# Designing a minibinder against a mixed aromatic and charged site

Exposed aromatic and aliphatic side chains lay among acids, amides and lysines at this site, so a binder had to cover nonpolar surface without stranding the polar groups beside it. The target was a gamma-glutamylcyclotransferase AIG2-like domain-containing protein from Eubacteriales, and the binder was a 93-residue design with three helices. All structures and binding effects here were computed, and none was measured.

Target sequence: MLVKKIFVYGSLRSDMFNYNIYLNGKVKSSKKGYINGSLYHLDNKGYPAVVKGNKKILGELMELNDFEATLKELDYMENYQLDGFNNEYNRNEVDVTLLDGSIEKAYFYEYNKDAEINKDDILISIECGDWKEYISNK

Starting binder: MNEELREMLEEYREKFEDLRERLREIKEELKNSEDKDEIYEEFKDTAFELIELTRDARDEFKDHFKRNGVSSEERRAVLRFLKEMQRFVKKMN

Modelled complex:
């Protein structure tokens, strides 16, 4: 496995509740960065979604202390399997552009707009690309 | 709705409601505690119980559908319930 970092753009960002639950004590380093995509708030769910797109999405690139074990826990939280019901999010690779312009590969959880469990979700576009900023002003 | 499916939904809803109430209580404890690390760990353990319950429900509903087929209405009811369970864990921001 070449990729040993994650990119988080939602409730797993630093100082958020799910960071304190799932990532506290497990992050070796964290750096701000951007991915290309389209960012939404799921108004009926209360958490964000990123799909493919050309806008800059702000998040945090995290190196984890125990990558495989922590990733298994995150997969439980973000991307559990429903045969015949498609995953809500898929874990995919993405290029993260750091503030110094360097690029690193990471895993992130991409919203599966085709999933039956996501039918009728209410998506609100976030033009600024920063979900943490969006919810602090909501 | 098929009676077996109704009974499965009712059993899983009861278990979900018990875990949901416990998670709310643990989160309330965080507001009043000076030692948050132990409470975060208790929340995480309980949240994983809920995630496992959701996975168990999904597998059991999948097996039921495989054996008996499913109407559109029945599929929608199962998906609404699974979405409700999943949303509860993830909305804790």
């Amino acid at each position: 496995m070449l990729v040993k970092k994650i990119f988080v753009y939602g409730s797993l960002r630093s100082d958020m509740f799910n960071y304190n639950i799932y990532l506290n004590g497990k992050v070796k380093s964290s750096k701000k960065g951007y991915i290309n995509g389209s960012l939404y708030h799921l108004d009926n769910k209360g958490y964000p979604a990123v799909v493919k797109g050309n806008k800059k999405i702000l998040g945090e690139l995290m190196e984890l202390n125990d990558f495989e074990a922590t990733l298994k826990e995150l997969d439980y939280m973000e991307n559990y399997q429903l045969d015949g019901f498609n995953n809500e999010y898929n874990r995919n690779e993405v290029d993260v552009t750091l503030l110094d312009g360097s690029i690193e590969k990471a895993y992130f959880y991409e919203y599966n707009k085709d999933a039956e469990i996501n039918k009728d979700d209410i998506l609100i576009s976030i033009e600024c690309g920063d979900w943490k900023e969006y919810i602090s002003n909501k | 709705m098929n009676e077996e499916l109704r009974e499965m939904l009712e059993e899983y809803r009861e278990k979900f409601e018990d875990l949901r109430e416990r998670l709310r209580e643990i989160k309330e404890e965080l507001k009043n505690s000076e030692d948050k690390d132990e409470i975060y760990e208790e929340f995480k353990d309980t949240a994983f119980e809920l995630i496992e319950l959701t996975r168990d429900a999904r597998d059991e509903f999948k097996d039921h559908f495989k054996r008996n087929g499913v109407s559109s209405e029945e599929r929608r009811a199962v998906l609404r319930f699974l979405k409700e369970m999943q949303r509860f864990v993830k909305k804790m921001n």

A script chose the mutations. Each variant was built on the best design so far, the incumbent, and compared with it. Mutations always refer to the binder.

## The F85 loop and the outer contacts

F65M came out as a predicted setback. In helix 2, the binder's F65 had rested against target F85, whereas methionine found no lasting partner. Binder L79 also lost touch with F85, and a new hydrogen bond from the binder's K90 backbone to target N18 evidently did not compensate. A flat ring probably covered this exposed phenylalanine better than a flexible chain could.

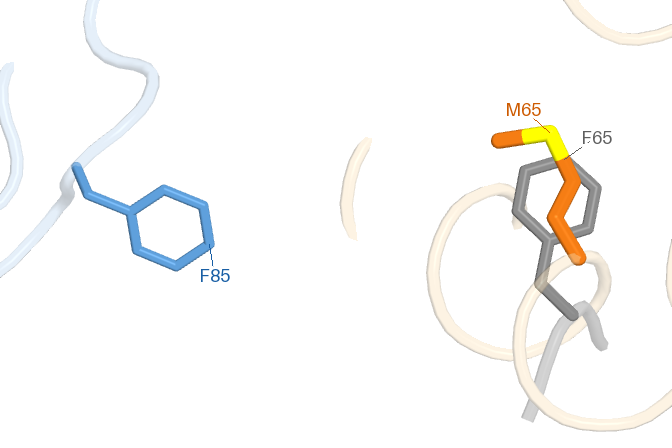
F65M beside target F85, with the old side chain in gray, the new one in orange and target residues in blue. Only one of the repeated predictions is pictured each time, with dashes for its possible hydrogen bonds; the text follows the consensus of the predictions, so the two can differ.

In silico, L82R, K83G, K91E and N93G together lowered affinity sharply. The variant could not be placed reliably on the target. Of the original residues, K83 in helix 3 had done the most, lying against target K45 and I117, hydrogen bonding to the I117 backbone and pairing with D121. Its neighbor L82 and the tail residues K91 and N93 had only grazed the target. Glycine removed the lysine side chain and tends to destabilize helices, which made K83G a plausible but unproven culprit.

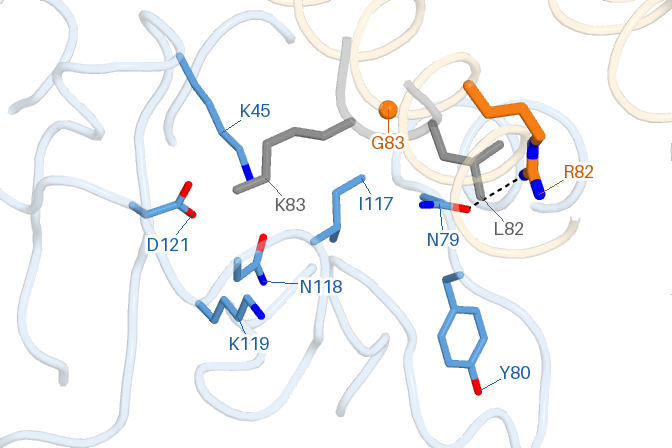
K83G and L82R near target K45, I117, N118 and D121.

The combination of Y40Q, E52M, R75A and V89S seemed to hurt predicted binding badly, and no dependable complex emerged. In helix 2, Y40 had covered target N20 and I21, while in helix 3, R75 had formed a salt bridge with target E116. Binder E52 and V89 had been marginal contacts. An aromatic ring and a charge pair disappeared at once, so their costs could not be separated.

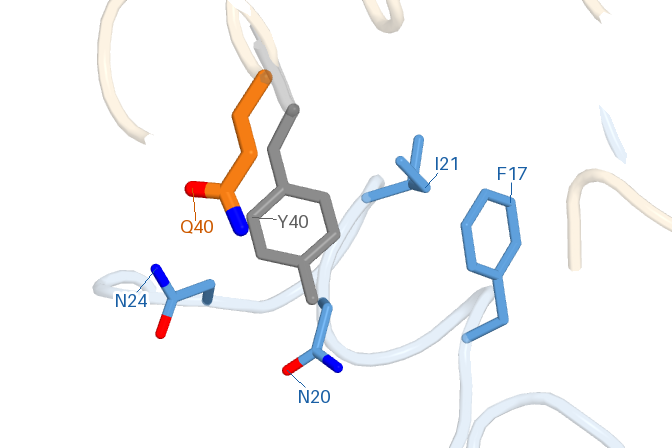
Y40Q near target F17, N20, I21 and N24, with the variant laid onto the incumbent's pose.

Under N93K, computed affinity moved downward. The binder's last residue had merely brushed target M16 and F17, yet with lysine there the binding mode became uncertain. Such slight contacts did not explain the result.

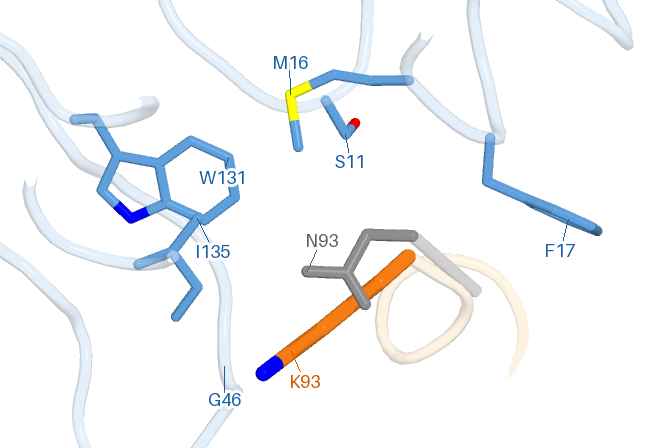
N93K near target M16, F17, G46 and W131.

## Helix 2 along the target's surface

The F48N mutation severely compromised predicted affinity. From the middle of helix 2, F48 had lain across target Y22, E73 and Y76, and the asparagine variant had no convincing pose. A small amide presumably could not replace the broad nonpolar face that phenylalanine offered the tyrosines.

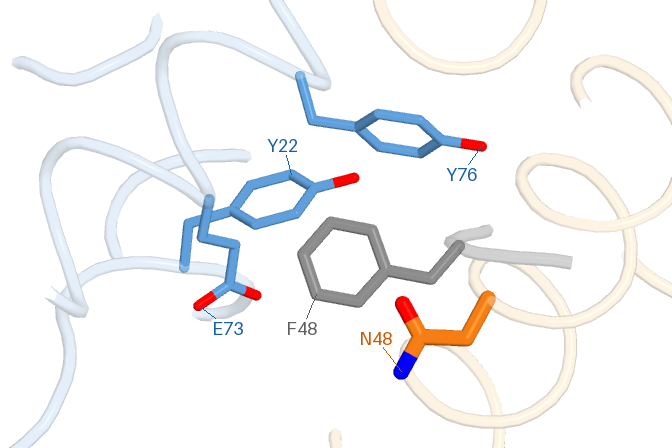
F48N facing target Y22, E73 and Y76.

For E52L, the computed verdict was a setback. One helical turn from position 48, the glutamate had skimmed target Y76, and leucine made no consistent contact. Binder Q86 gained a hydrogen bond to the backbone of target M77, but binder F65 and L79 both came away from target F85. The added hydrophobic group bought no packing, though why distant contacts changed was unclear.

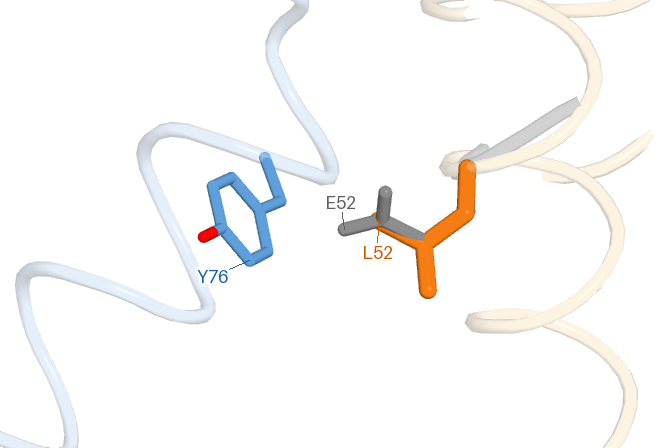
E52L beside target Y76.

F48Y with R58Y was expected to lower affinity, and the pair left the pose unresolved. The first mutation added a hydroxyl to the ring that met target Y22, E73 and Y76. The second, farther along helix 2, removed an arginine that had hydrogen bonded to the backbone of target Q81. Burying a hydroxyl can be costly, and tyrosine cannot copy arginine's flexible reach, so either could have been responsible.

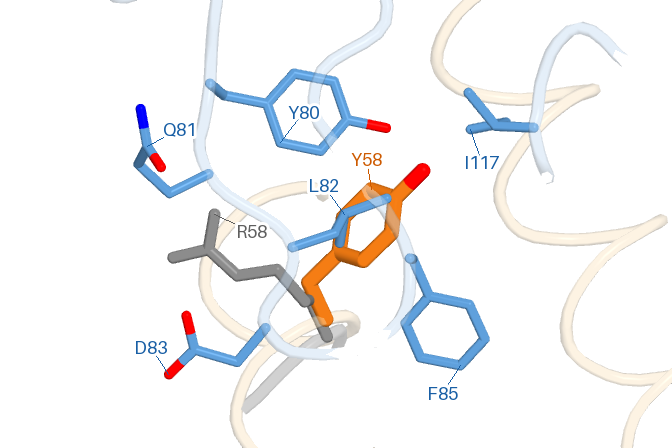
R58Y near target Y80, Q81 and F85, with the variant superimposed on the incumbent's pose.

Taken together, K27I, Y40R, R58H and K91Q appeared very harmful to modelled binding. No trustworthy arrangement was found. K27 in helix 1 had leaned on target F17, Y40 had covered target N20 and I21, and R58 had reached the target's Q81 backbone, while the tail's K91 had contributed little. Histidine may have been too short and arginine a poor substitute for a ring, but neither was tested alone.

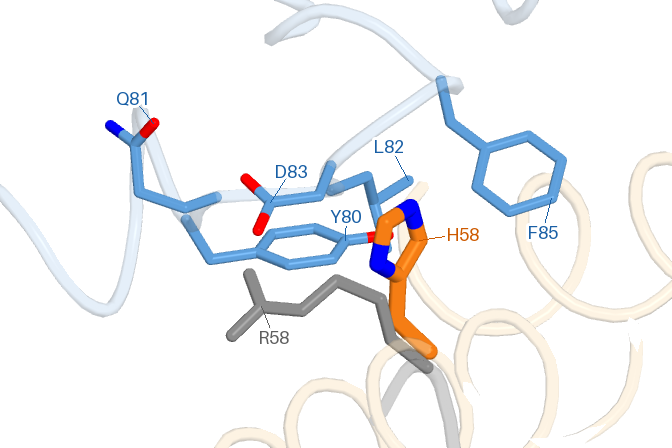
R58H near target Y80, Q81 and F85, with the variant overlaid on the incumbent's pose.

With A47P, predicted affinity fell steeply. The alanine had hardly touched target Y22, yet the variant could not be positioned with confidence. Proline lacks the amide hydrogen that a helix needs, so it probably distorted helix 2 right beside the binder's F48.

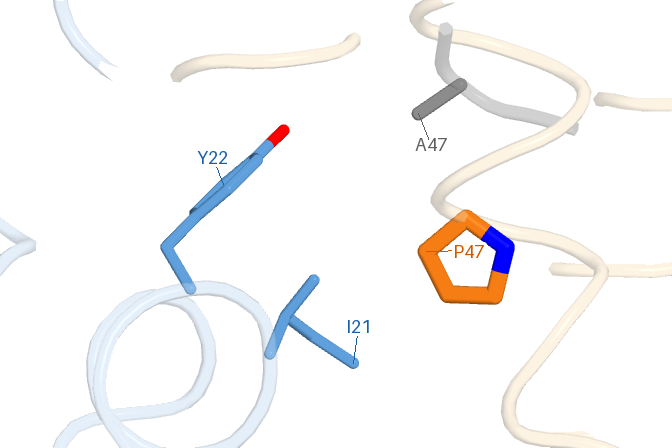
A47P near target I21 and Y22.

The I51T mutation weakened computed affinity. This helix 2 isoleucine had nestled against target Y76 and M77. Threonine still touched Y76 and added a hydrogen bond to its backbone, but no longer packed against M77. The new polar contact apparently did not repay the lost hydrophobic one.

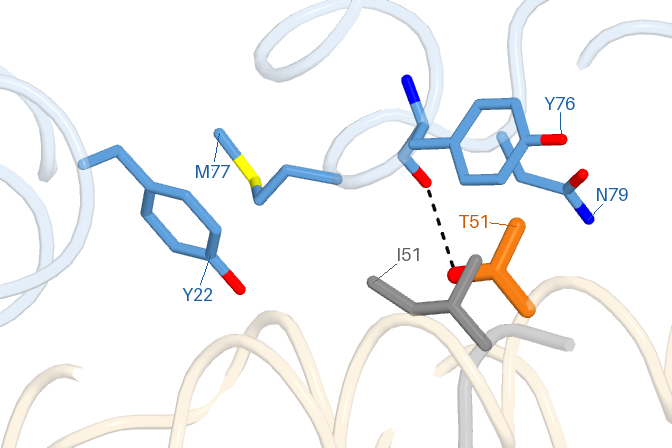
I51T among target Y22, Y76, M77 and N79.

The prediction for I51Y was a major setback. Where isoleucine had fitted against target Y76 and M77, tyrosine gave no credible complex, perhaps because the ring was too bulky. Read alongside threonine, this suggested a space suited to a medium-sized aliphatic side chain.

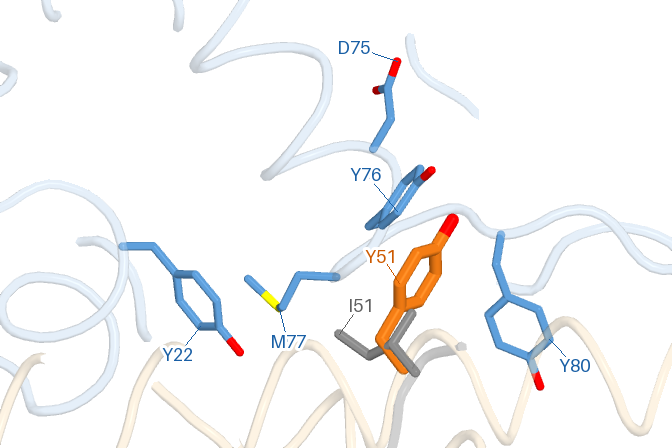
I51Y near target Y22, Y76 and M77, with the variant placed on the incumbent's pose.

In the calculations, K44I with R58Y reduced affinity greatly and left the binder without a reliable placement. K44 in helix 2 had laid its chain against target I21 and Y22 and formed a salt bridge with E73, despite the like charge of target K26 nearby. Isoleucine could not make that charge pair, and the arginine that had bonded to the target's Q81 backbone was gone too. R58Y was never tried alone, so the blame remained open. The starting design was still the incumbent.

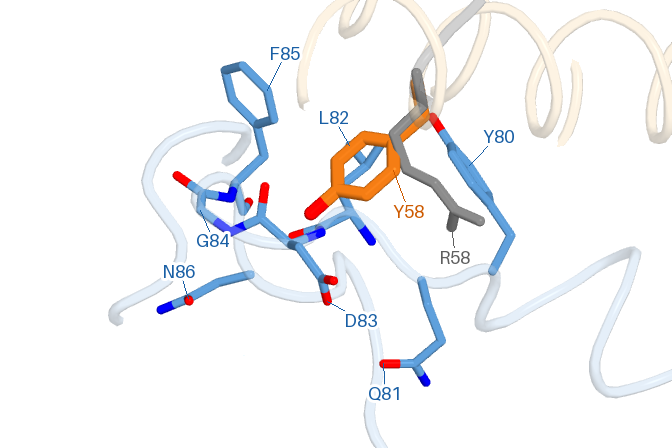
R58Y near target Q81, F85 and N86, with the variant aligned to the incumbent's pose.

## Helix 3 and the surface around K45 and E88

R87I seemed to help binding in the model. The helix 3 arginine had hydrogen bonded to the backbone of target N44 and lain against K45. Isoleucine kept only the K45 contact, but it could pack against the lysine's hydrocarbon stem without bringing a second positive charge, which may have been the advantage.

Elsewhere, binder R58 gained a hydrogen bond to the target's F85 backbone, and the binder's K90 backbone gained one to target N18. Binder L79 slipped off target F85, and binder K83 off target K45. R87I was carried forward in the new incumbent.

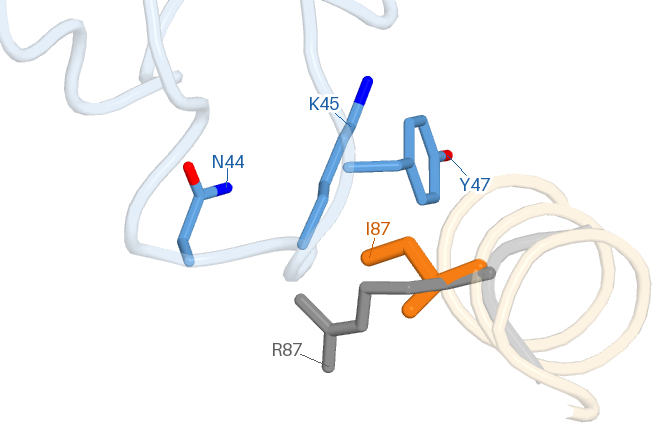
R87I beside target N44, K45 and Y47.

Under Q86E, the binder's expected affinity declined. In this incumbent, the helix 3 glutamine had only grazed target Y47, N79 and E88. Glutamate packed against N79 and hydrogen bonded to it, and binder K90 made additional contacts with target E78. However, the new carboxylate sat close to target E88, and repulsion between the acids probably outweighed those gains.

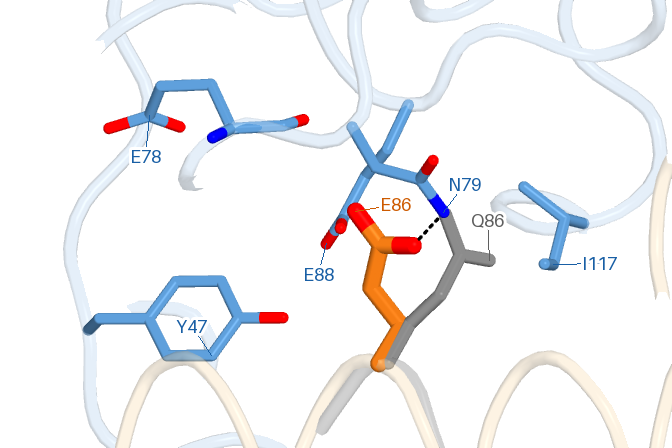
Q86E among target Y47, E78, N79 and E88.

The F48L and Q86N mutations together compromised modelled affinity. Phenylalanine had been packing against target Y22 and E73, whereas leucine scarcely reached E73. Asparagine did form a hydrogen bond with target E88, but binder R58 lost its bond to the target's F85 backbone, and binder N93 left target F17. The smaller side chain at 48 was a reasonable suspect, given the earlier F48N result, although this pair did not isolate it.

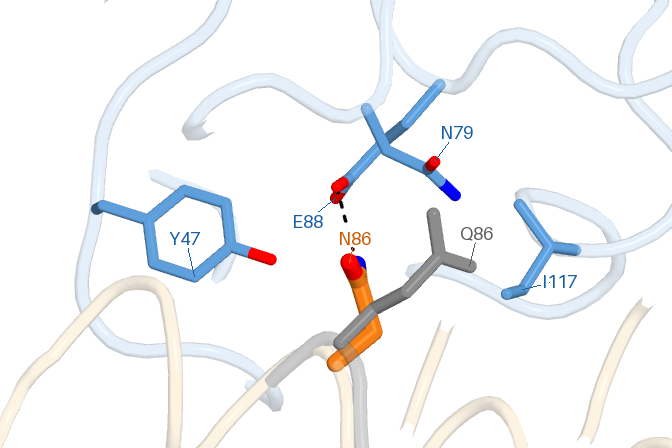
Q86N near target Y47, N79, E88 and I117.

R58G, L79F, I87F and K91E added up to a large predicted setback. By this stage, binder R58 had been hydrogen bonding to the backbones of target N79 and F85 and to N87, as well as resting on F85. Glycine kept none of that. In helix 3, F79 touched target E116 as leucine had, and F87 reached target I117 in addition to K45, while the tail's E91 stayed peripheral.

Binder K90 gained a bond to the target's E78 backbone but lost its own backbone bond to N18. Binder I51 also left target M77, and R75 lost its salt bridge to target E116. Removing R58 looked the likeliest cause, with the caveat that it never changed alone.

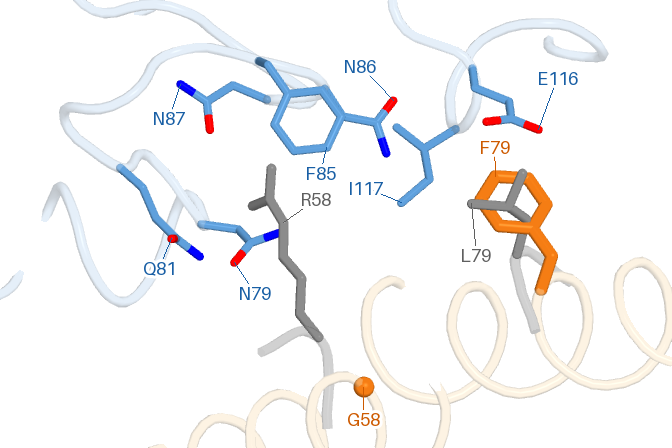
R58G and L79F near target N79, F85, N87 and E116.

In silico, K44R with Q86M raised affinity. In helix 2, arginine did what lysine had done, touching target I21 and pairing with E73 while remaining near K26. The visible change was in helix 3, where methionine replaced glutamine's glancing contacts with packing against target N79 and I117. Binder L79 also regained target F85. A long, uncharged side chain plausibly filled this space without repelling target E88, but the credit belonged to the pair. Both mutations entered the incumbent.

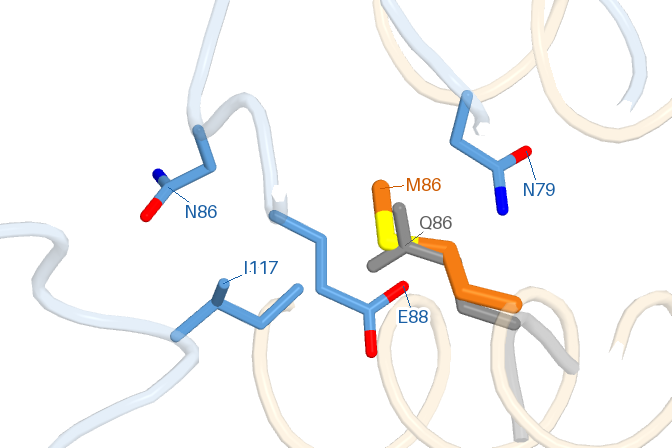
Q86M among target N79, N86, E88 and I117.

## The region around F17, Y22 and N24

D37Q, T54I, V89L and M92H jointly seemed to help predicted binding. In helix 2, D37 had lacked a steady partner, and the longer, neutral glutamine hydrogen bonded to target N24. The other positions changed little. I54 still only brushed target N79, L89 in helix 3 remained at the edge of target Y22 and M77, and H92 in the tail lay against target F17 as methionine had.

Binder Y40 added a hydrogen bond to target N20, and R58 packed against target N79 and Q81. The improvement may have come from a better-seated helix 2, though no single mutation could claim it. All four were kept.

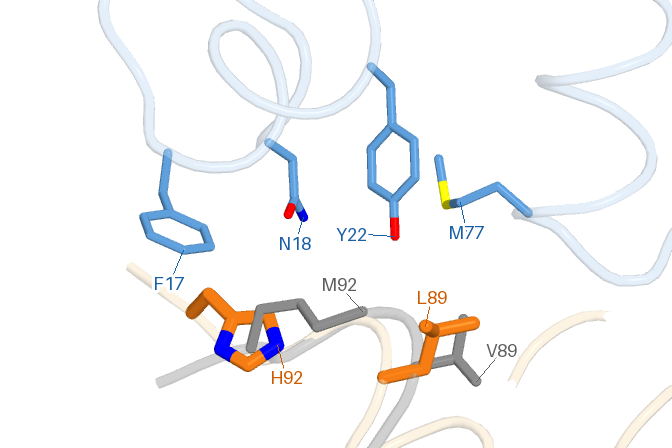
M92H and V89L near target F17, N18, Y22 and M77.

## What this target wants from a binder

That last variant was the best overall, carrying D37Q, K44R, T54I, Q86M, R87I, V89L and M92H. It was predicted to bind far better than the starting design, with a confidently modelled interface.

Final binder: MNEELREMLEEYREKFEDLRERLREIKEELKNSEDKQEIYEEFRDTAFELIELIRDARDEFKDHFKRNGVSSEERRAVLRFLKEMMIFLKKHN

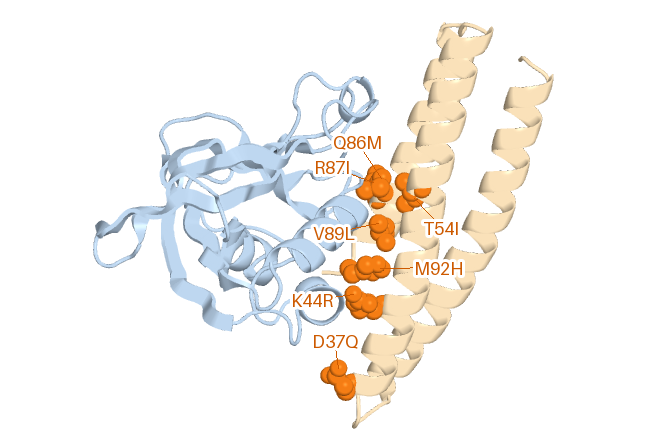
The whole final complex, with the target in pale blue, the binder in pale orange and side chains that differ from the start as orange spheres.

The predictions favored nonpolar contact along helix 2. The clearest preferences were phenylalanine at 48 against target Y22 and E73, isoleucine at 51 against target Y22, Y76 and M77, and phenylalanine at 65 against target F85. Binder Y40 and F43 covered target F17 and I21, although neither was tested alone. In helix 3, isoleucine was favored over arginine at 87, beside target K45, and methionine at 86 was part of a favorable pair.

Long polar side chains surrounded that packing in the final model. Binder R58 hydrogen bonded into the target's N79 to N87 stretch, and Q37 reached target N24. Binder R75 paired with target E116, K83 with D121, and K90 with E78 and E88. Position 44 stayed basic, as either lysine or arginine, in every incumbent.

The predictions argued against proline within helix 2, a small polar residue at 48, threonine or tyrosine at 51, leucine at 52, an acid at 86 and lysine at 93. Every variant that replaced R58 also fared worse, though always in company with other mutations. An extra hydrogen bond was no guarantee of better predicted binding when it came with lost packing or a nearby like charge.